The target is ribosomal protein S6 from Saccharomycetales.

Target sequence: MLYEIVGIARAVGKETATKETIEVLKTIGKQIIDNRGVVRDIKSWGIRPLPKIMKKHGDSYLYGSFFYLKFDASPGVQSEISRILRVDRRMIRSTVVKLGGESLKNTM

Starting nanobody binder, numbered sequentially along the chain: QVQLQESGGGLVQAGGSLRLSCAASGTDFIIESGGWYRQAPGKERELVASITRSGSTNYADSVKGRFTISRDNAKNTVYLQMNSLKPEDTAVYYCAVLVVLKTDNGLVELYWGQGTQVTVSS

Co-folded model of the target and the binder:
């Protein structure tokens, strides 16, 4: 099944934010690959101001590092990735969308 | 932006060897990770091999011991050495690279090659 994730990682200094975003992407990318999935697209949009102060893992954030991931995986793998992102101390927020049965366009 | 050029595919007899190359070109980037995927007709695309910036590698079970992934950072190139080729290895091989762009934000992007055909005859 085809999924998209938009994630917001914490932004602690410019170089550290890039490194942490890459490490998060590698962690979930490895989970996808190890479970017979395919990573189709990765993009980052850099450090951006948040629309309001967001609190996560005991800290408050005014900025976040935005990234996008498109991948094929089973629903079980997607659920585990969502759980990983929810508990990862480097993550502020993540949103997962299933493609092809939702409002998003199916590009088959 | 980054562009990928794949080469080294073709027709080879079973038991033979091929070396695939994936050269990345563009301005101000670093390859964070590189890999090779393959897709046979009617099959799903699968990972063959991957390599990180630190040199850590991963291989599909079906190719372990026969294929070797490597990278040359000076040439921004990722290689796949394919030895002891079997008809089952026949597929289109795609290079994929995760790139860090040298901008103020250090943007990250995944690039795919166009694919190169590998055909192994018996």
């Amino acid at each position: 099944m085809l999924y998209e994730i938009v994630g917001i990682a914490r932004a602690v200094g410019k170089e550290t934010a890039t490194k942490e975003t890459i490490e998060v992407l590698k962690t979930i990318g490895k989970q996808i690959i190890d479970n017979r999935g395919v990573v189709r697209d990765i993009k980052s949009w850099g450090i951006r101001p948040l629309p309001k102060i967001m609190k996560k893992h005991g800290d408050s954030y005014l900025y976040g590092s935005f990234f996008y991931l498109k991948f094929d995986a089973s629903p079980g793998v997607q659920s585990e990735i969502s759980r990983i992102l929810r508990v990862d101390r480097r993550m502020i927020r993540s949103t997962v969308v299933k493609l092809g049965g939702e409002s998003l366009k199916n590009t088959m | 932006q980054v562009q990928l050029q794949e080469s080294g595919g073709g027709l080879v007899q079973a038991g033979g060897s091929l070396r695939l190359s994936c050269a990345a070109s563009g301005t101000d980037f670093i390859i964070e990770s590189g890999g090779w995927y393959r897709q046979a007709p009617g099959k799903e695309r699968e990972l063959v091999a991957s390599i990180t910036r630190s040199g850590s590698t991963n291989y599909a079970d079906s190719v372990k011991g026969r294929f070797t992934i490597s990278r040359d950072n000076a040439k921004n190139t990722v290689y796949l050495q394919m030895n002891s080729l079997k008809p089952e290895d026949t597929a289109v091989y795609y290079c994929a690279v995760l790139v860090v762009l040298k901008t103020d934000n250090g943007l990250v992007e995944l690039y795919w090659g166009q694919g190169t055909q590998v055909t192994v005859s018996s």

All structures and effects described here were computed rather than measured, with each outcome resting on how a predicted interface was rated.

The first mutant put methionine in place of Val100 and alanine in place of Gly106, both in the binder's CDR3, and the predicted result was a large loss of binding. Both original residues had grazed the target's helical Thr18, and Val100 also brushed Ile22. The mutant had no reliable pose. Added bulk may have crowded the helix, but the two substitutions could not be judged separately.

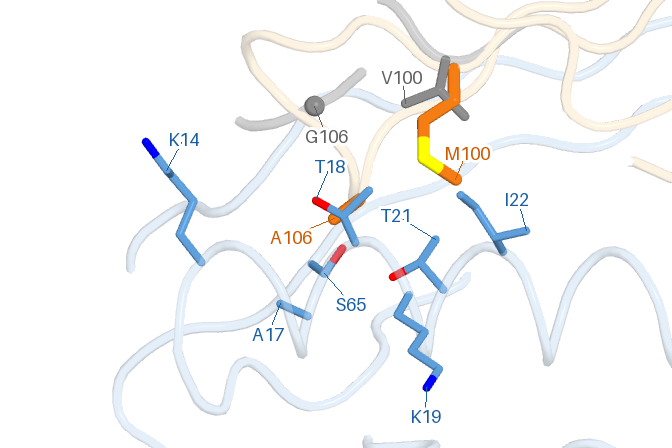
Methionine in place of Val100 and alanine in place of Gly106, overlaid on the earlier pose near target Thr18 and Ile22, with old side chains gray, new ones orange and target residues blue. Only one of the repeated predictions is pictured each time, with dashes for its possible hydrogen bonds; the text follows the consensus of the predictions, so the two can differ.

Carrying tyrosine in place of Glu109 in CDR3, the binder formed a weaker predicted interaction than the baseline, the best design so far. The glutamate had only skimmed target Ile42 and Lys43, and the mutant could not be placed with confidence. Losing a negative charge near that lysine may have mattered.

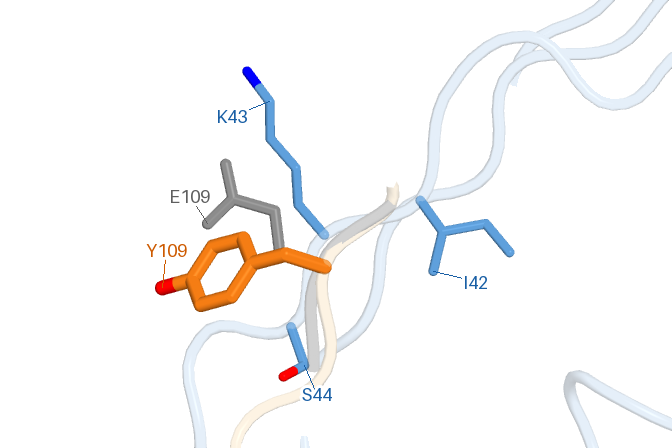
Tyrosine in place of Glu109, beside target Ile42, Lys43 and Ser44.

The model suggested that isoleucine in place of Leu98, also in CDR3, left affinity lower than before. The leucine had rested against target Ile42, whereas the mutant gave no dependable pose. Isoleucine is equally hydrophobic but branches closer to the backbone, so shape was the likely problem.

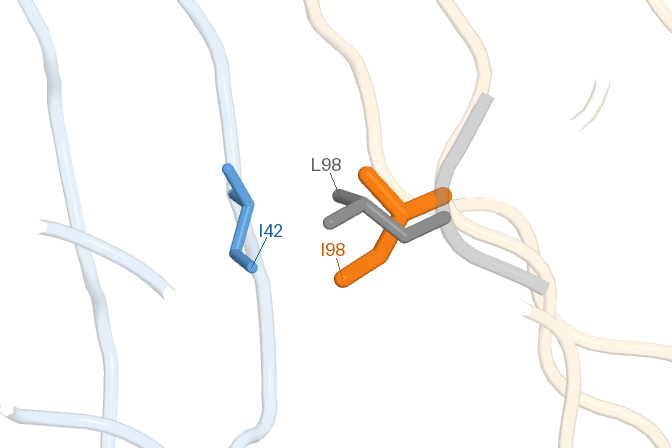
Isoleucine in place of Leu98, beside target Ile42.

Here phenylalanine in place of the binder's Val108 sharply lowered predicted binding. This CDR3 valine had leaned on target Ile22 while hydrogen bonding through the backbone with Ser44, in a target strand. No convincing complex emerged with the ring, which may have been too large for the space between helix and strand.

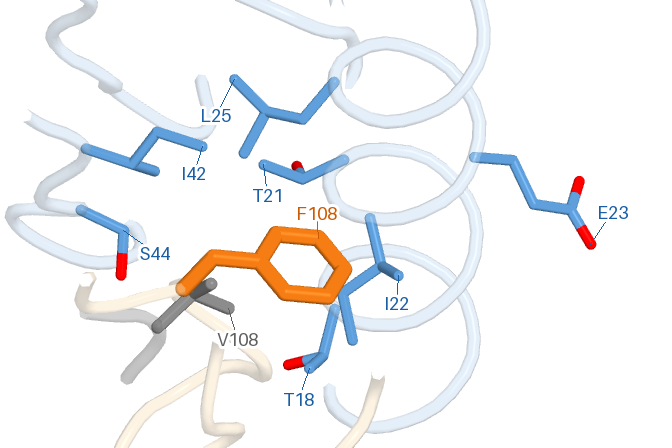
Phenylalanine in place of Val108, overlaid on the earlier pose among target Ile22, Leu25, Ile42 and Ser44.

Introduced into the baseline, lysine in place of Leu110 produced a large predicted loss in binding. This CDR3 leucine had lain against target Asp41 and Ile42, pairing its backbone with that of Ile42. The mutant's placement was uncertain. Burying a charge where a hydrophobic side chain had sat was probably costly, even with an aspartate nearby.

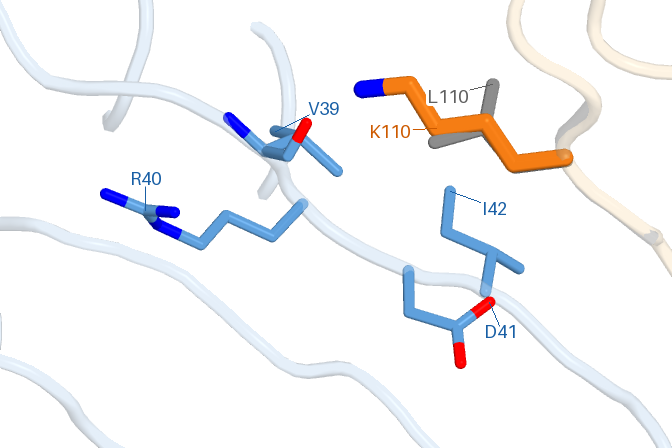
Lysine in place of Leu110, overlaid on the earlier pose along target Val39 to Ile42.

With glutamine in place of Asn105 in CDR3, the predicted result was an improvement in binding. The glutamine kept the asparagine's backbone hydrogen bond to target Thr18 and its contact with Gly46, and added a hydrogen bond to the backbone of Ile47. One extra methylene apparently let the same amide reach farther. This mutant became the baseline.

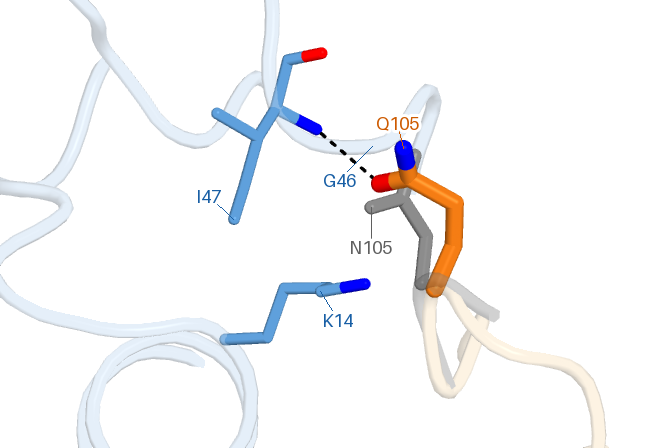
Glutamine in place of Asn105, near target Lys14, Gly46 and Ile47.

Carrying valine in place of Glu109 and aspartate in place of Leu110, the binder formed a far weaker predicted interaction. In the baseline, Glu109 touched target Lys43, and Leu110 covered Val39, Asp41 and Ile42. The mutant lacked a trustworthy pose. An acid beside target Asp41 could have been repelled, although the valine might also have contributed.

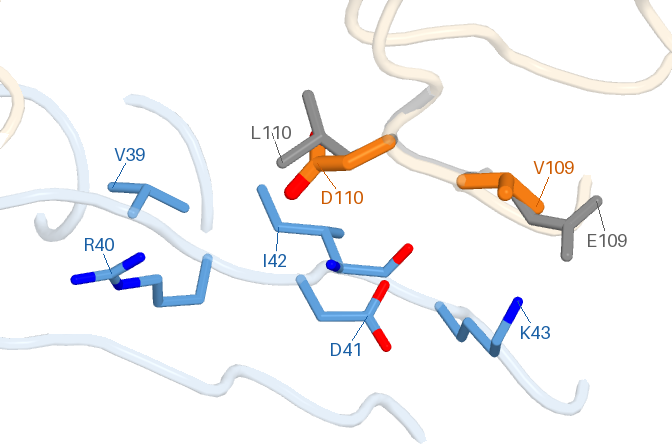
Valine in place of Glu109 and aspartate in place of Leu110, overlaid on the earlier pose along target Val39 to Lys43.

The model suggested that arginine in place of Asn58 in CDR2, together with proline in place of Gly106 in CDR3, left affinity higher than before. The asparagine had scarcely reached target Asp34. The longer, positive arginine formed a salt bridge with it and lay against Ile33, despite the like charge of target Lys30 nearby. The proline settled against target Thr18, made a backbone hydrogen bond to it, and may have stiffened the loop.

Elsewhere, binder Gln105 gained contact with target Ile47 but lost its bond to Thr18. In the binder's framework, Trp112 met target Val38, while Leu47 left target Ile33. Neither substitution could be credited alone, and both were carried into the baseline.

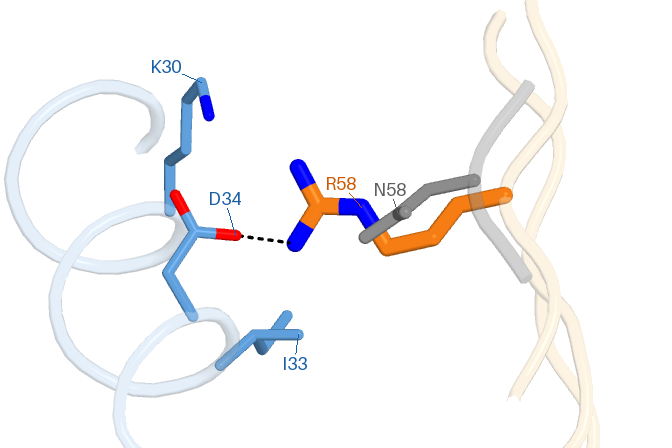
Arginine in place of Asn58, near target Lys30, Ile33 and Asp34.

Here serine in place of Arg53 in the binder's CDR2 kept predicted binding about steady. Neither residue made lasting contact with the target, which probably explained the tolerance. The baseline retained its arginine.

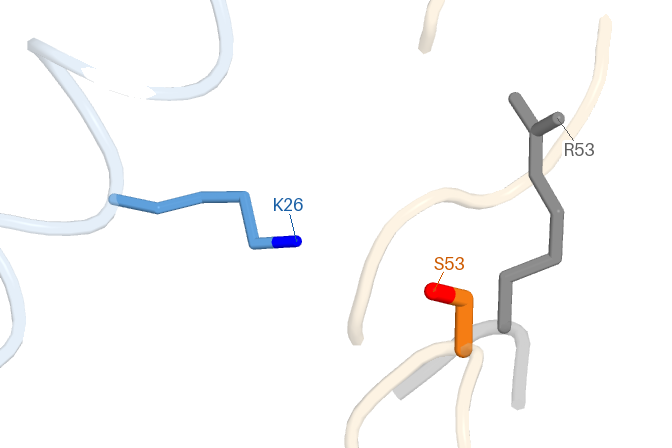
Serine in place of Arg53, shown with target Lys26.

Introduced into the baseline, tryptophan in place of Glu32 in CDR1 produced a steep predicted loss in binding. The glutamate had formed a salt bridge with Lys26 on the target helix. A bulky, neutral ring could not supply that charge pairing, a plausible reason why the mutant found no credible pose.

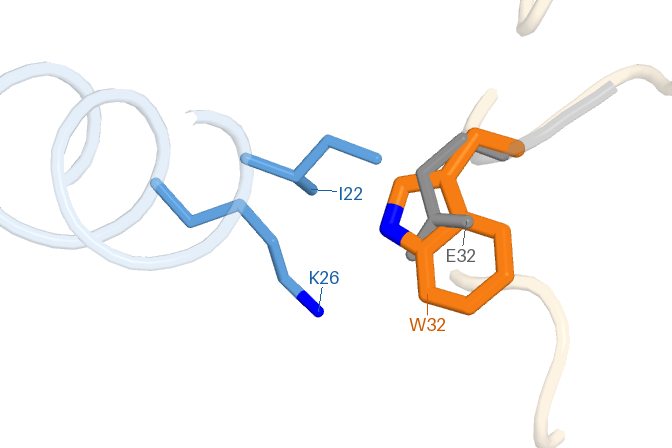
Tryptophan in place of Glu32, overlaid on the earlier pose near target Ile22 and Lys26.

When phenylalanine in place of Val108 was tried again, on the updated baseline, the predicted result was a loss of binding. This time a pose was available. The ring kept the valine's bonds to target Ser44 and its contact with Ile22, and also reached Thr18, Thr21, Leu25, Ile42, Lys43, Ser44 and Phe67. Binder Leu47 and Gln105 regained target Ile33 and Gly46, respectively, while Trp112 lost target Val38. Touching more residues did not help, perhaps because the ring fitted only with strain.

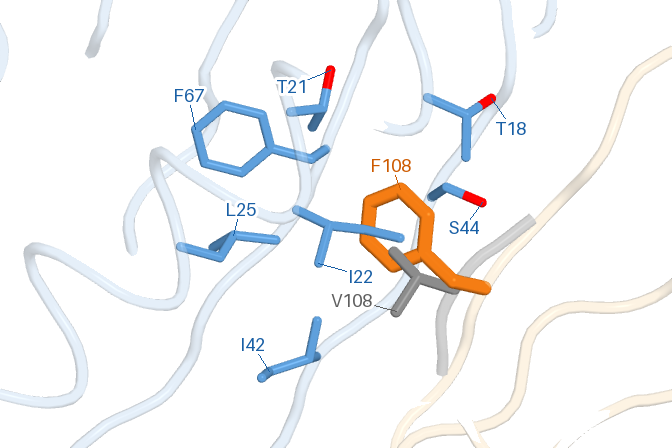
Phenylalanine in place of Val108, among target Thr18, Thr21, Ile22, Leu25, Ile42, Ser44 and Phe67.

Carrying proline in place of Leu98, the binder formed a much weaker predicted interaction, with no well-defined pose. Proline lacks both the reach that brought leucine to target Ile42 and a backbone amide hydrogen, so it may have disturbed the base of CDR3 as well as the contact.

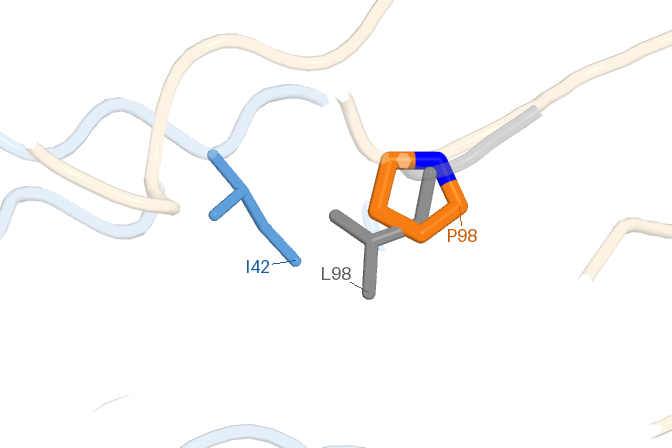
Proline in place of Leu98, overlaid on the earlier pose beside target Ile42.

The model suggested that valine in place of Glu32, combined with isoleucine in place of Leu107 in CDR3, left affinity far lower than before. These binder positions had supplied the salt bridge to target Lys26 and a contact with target Trp45, respectively. The mutant's pose was unresolved. Removing the acid again was a likely cause, though the isoleucine's share remained unknown.

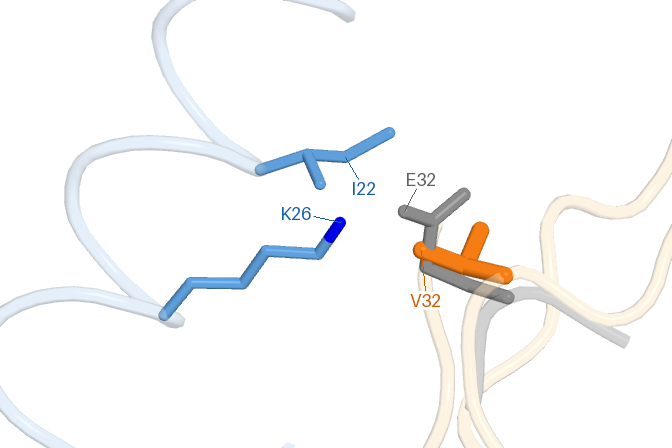
Valine in place of Glu32, near target Ile22 and Lys26.

Here tyrosine in place of Pro106 and valine in place of Leu110 greatly lowered predicted binding. The binder's proline had sat against target Thr18, and its leucine had spanned Val39, Asp41 and Ile42. With no reliable pose, it was unclear whether the larger ring, the shorter hydrophobic side chain or both were responsible.

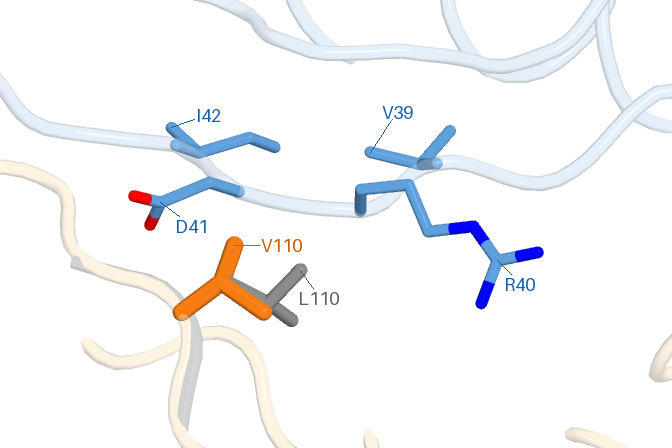
Valine in place of Leu110, overlaid on the earlier pose along target Val39 to Ile42.

Introduced into the baseline, threonine in place of Val108 and methionine in place of Leu110 produced a large predicted loss in binding. Both original residues had combined hydrophobic contact with backbone pairing to the target strand, and the mutant could not be positioned confidently. A hydroxyl facing target Ile22 or a more flexible side chain over Ile42 could each have loosened that arrangement.

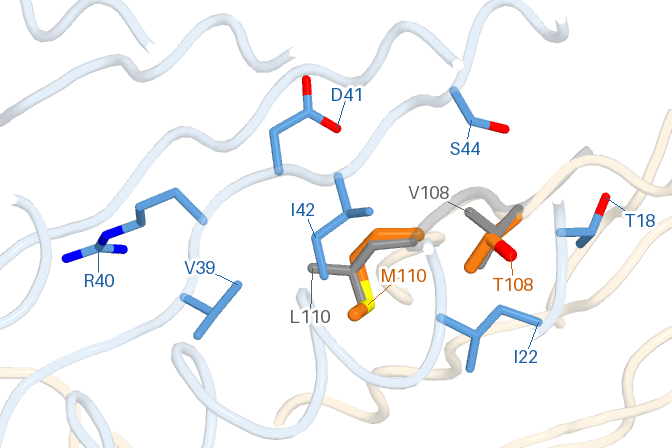
Threonine in place of Val108 and methionine in place of Leu110, overlaid on the earlier pose near target Ile22, Ile42 and Ser44.

With isoleucine in place of Val108, the predicted result was an improvement in binding. The isoleucine preserved the contact with target Ile22 and the hydrogen bonds to Ser44. Binder Leu107 gained contact with target Ser44, while Gln105 lost its bond to target Ile47. The contacts alone did not explain the gain, but one added carbon may have filled the space snugly where phenylalanine overfilled it. This mutant became the baseline.

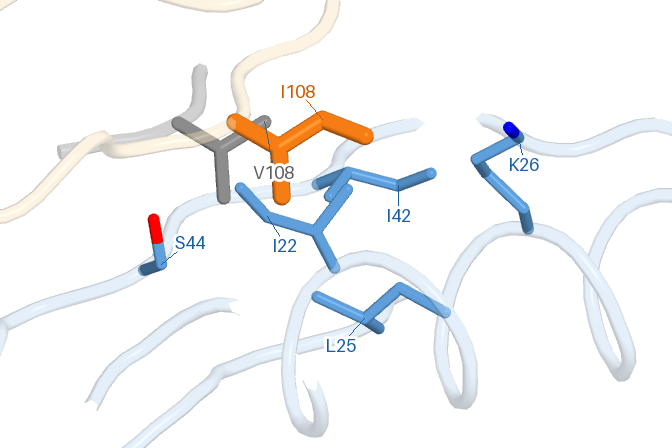
Isoleucine in place of Val108, among target Ile22, Leu25, Lys26, Ile42 and Ser44.

Carrying phenylalanine in place of Leu98, the binder formed a weaker predicted interaction than the baseline. The ring kept the leucine's contact with target Ile42 and extended to Leu25 and Lys26. Since isoleucine and proline had also fared worse, this site seemed to prefer leucine's particular shape over extra surface.

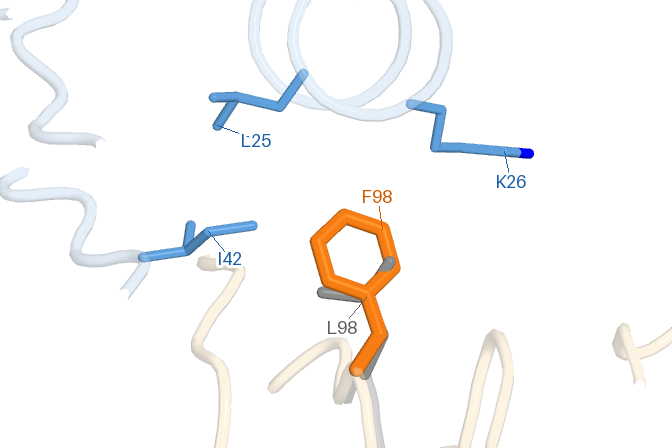
Phenylalanine in place of Leu98, near target Leu25, Lys26 and Ile42.

The model suggested that aspartate in place of the binder's Glu109 left affinity far lower than before. The glutamate had only brushed target Ile42 and Lys43, whereas the aspartate hydrogen bonded to the backbone of Ser44. The contacts offered no clear reason for the loss, but keeping the negative charge was evidently not enough.

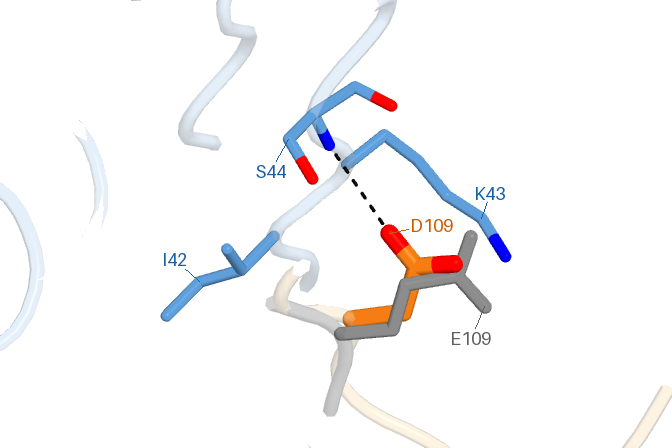
Aspartate in place of Glu109, beside target Ile42, Lys43 and Ser44.

Here aspartate in place of Ser33 in CDR1, with asparagine in place of Arg58, sharply lowered predicted binding. The binder's serine had made no persistent contact, and the aspartate gained a salt bridge to target Lys26. The asparagine, however, gave up the arginine's hold on target Ile33 and Asp34. Binder Pro106 also lost its bond to target Thr18, and Leu110 its contact with Arg40, while Leu47 regained target Ile33 and Gln105 its bond to target Ile47. This was consistent with a useful role for Arg58, though the aspartate could itself have done harm.

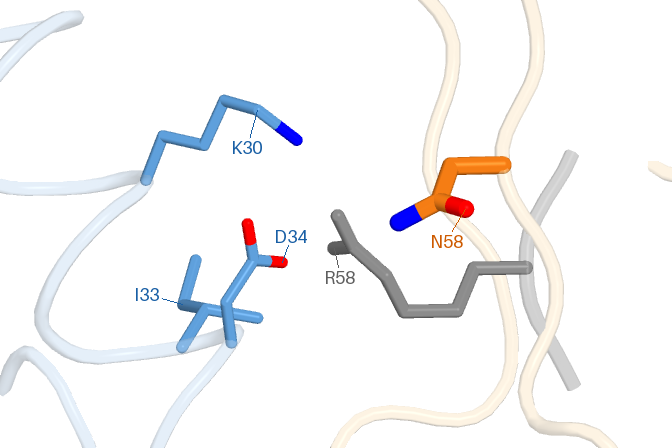
Asparagine in place of Arg58, near target Lys30, Ile33 and Asp34.

The best design overall therefore carried arginine in place of Asn58, glutamine in place of Asn105, proline in place of Gly106 and isoleucine in place of Val108. Its interface was modelled with confidence, and its predicted binding was far better than that of the starting nanobody.

Final sequence: QVQLQESGGGLVQAGGSLRLSCAASGTDFIIESGGWYRQAPGKERELVASITRSGSTRYADSVKGRFTISRDNAKNTVYLQMNSLKPEDTAVYYCAVLVVLKTDQPLIELYWGQGTQVTVSS

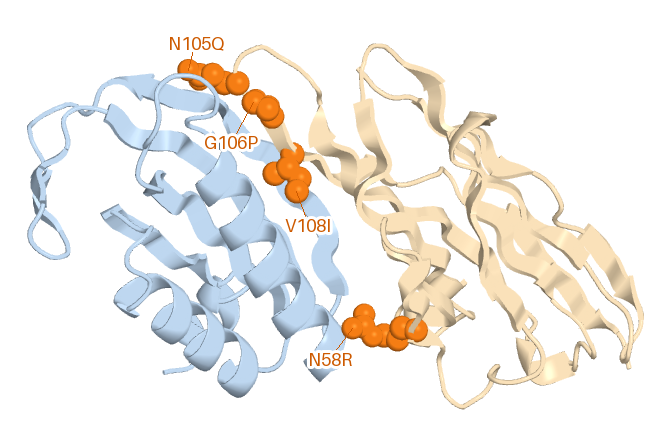
The whole final complex, with the target pale blue, the binder pale orange and side chains that differ from the start as orange spheres.

Taken together, the predictions favored a binder whose CDR3 paired with the target's strand, through the backbones of binder Ile108 with target Ser44 and binder Leu110 with target Ile42, while framework Trp112 bonded to the backbone of target Arg40. Medium-sized aliphatic side chains suited the hydrophobic surface around target Ile22 and Ile42: isoleucine at binder position 108 and leucine at 98 and 110. At the loop's tip, glutamine was preferred at 105, beside target Ile47. Charge pairs flanked this core, with binder Glu32 meeting target Lys26 and binder Arg58 meeting target Asp34, although the arginine's benefit was seen only in company with Pro106.

The predictions disfavored aromatic rings at binder positions 98 and 108, isoleucine or proline at 98, a charge at 110, removal of the acid at 32, and the replacements tried for Glu109. Additional contacts were no guarantee of a gain, and side-chain fit appeared to matter more.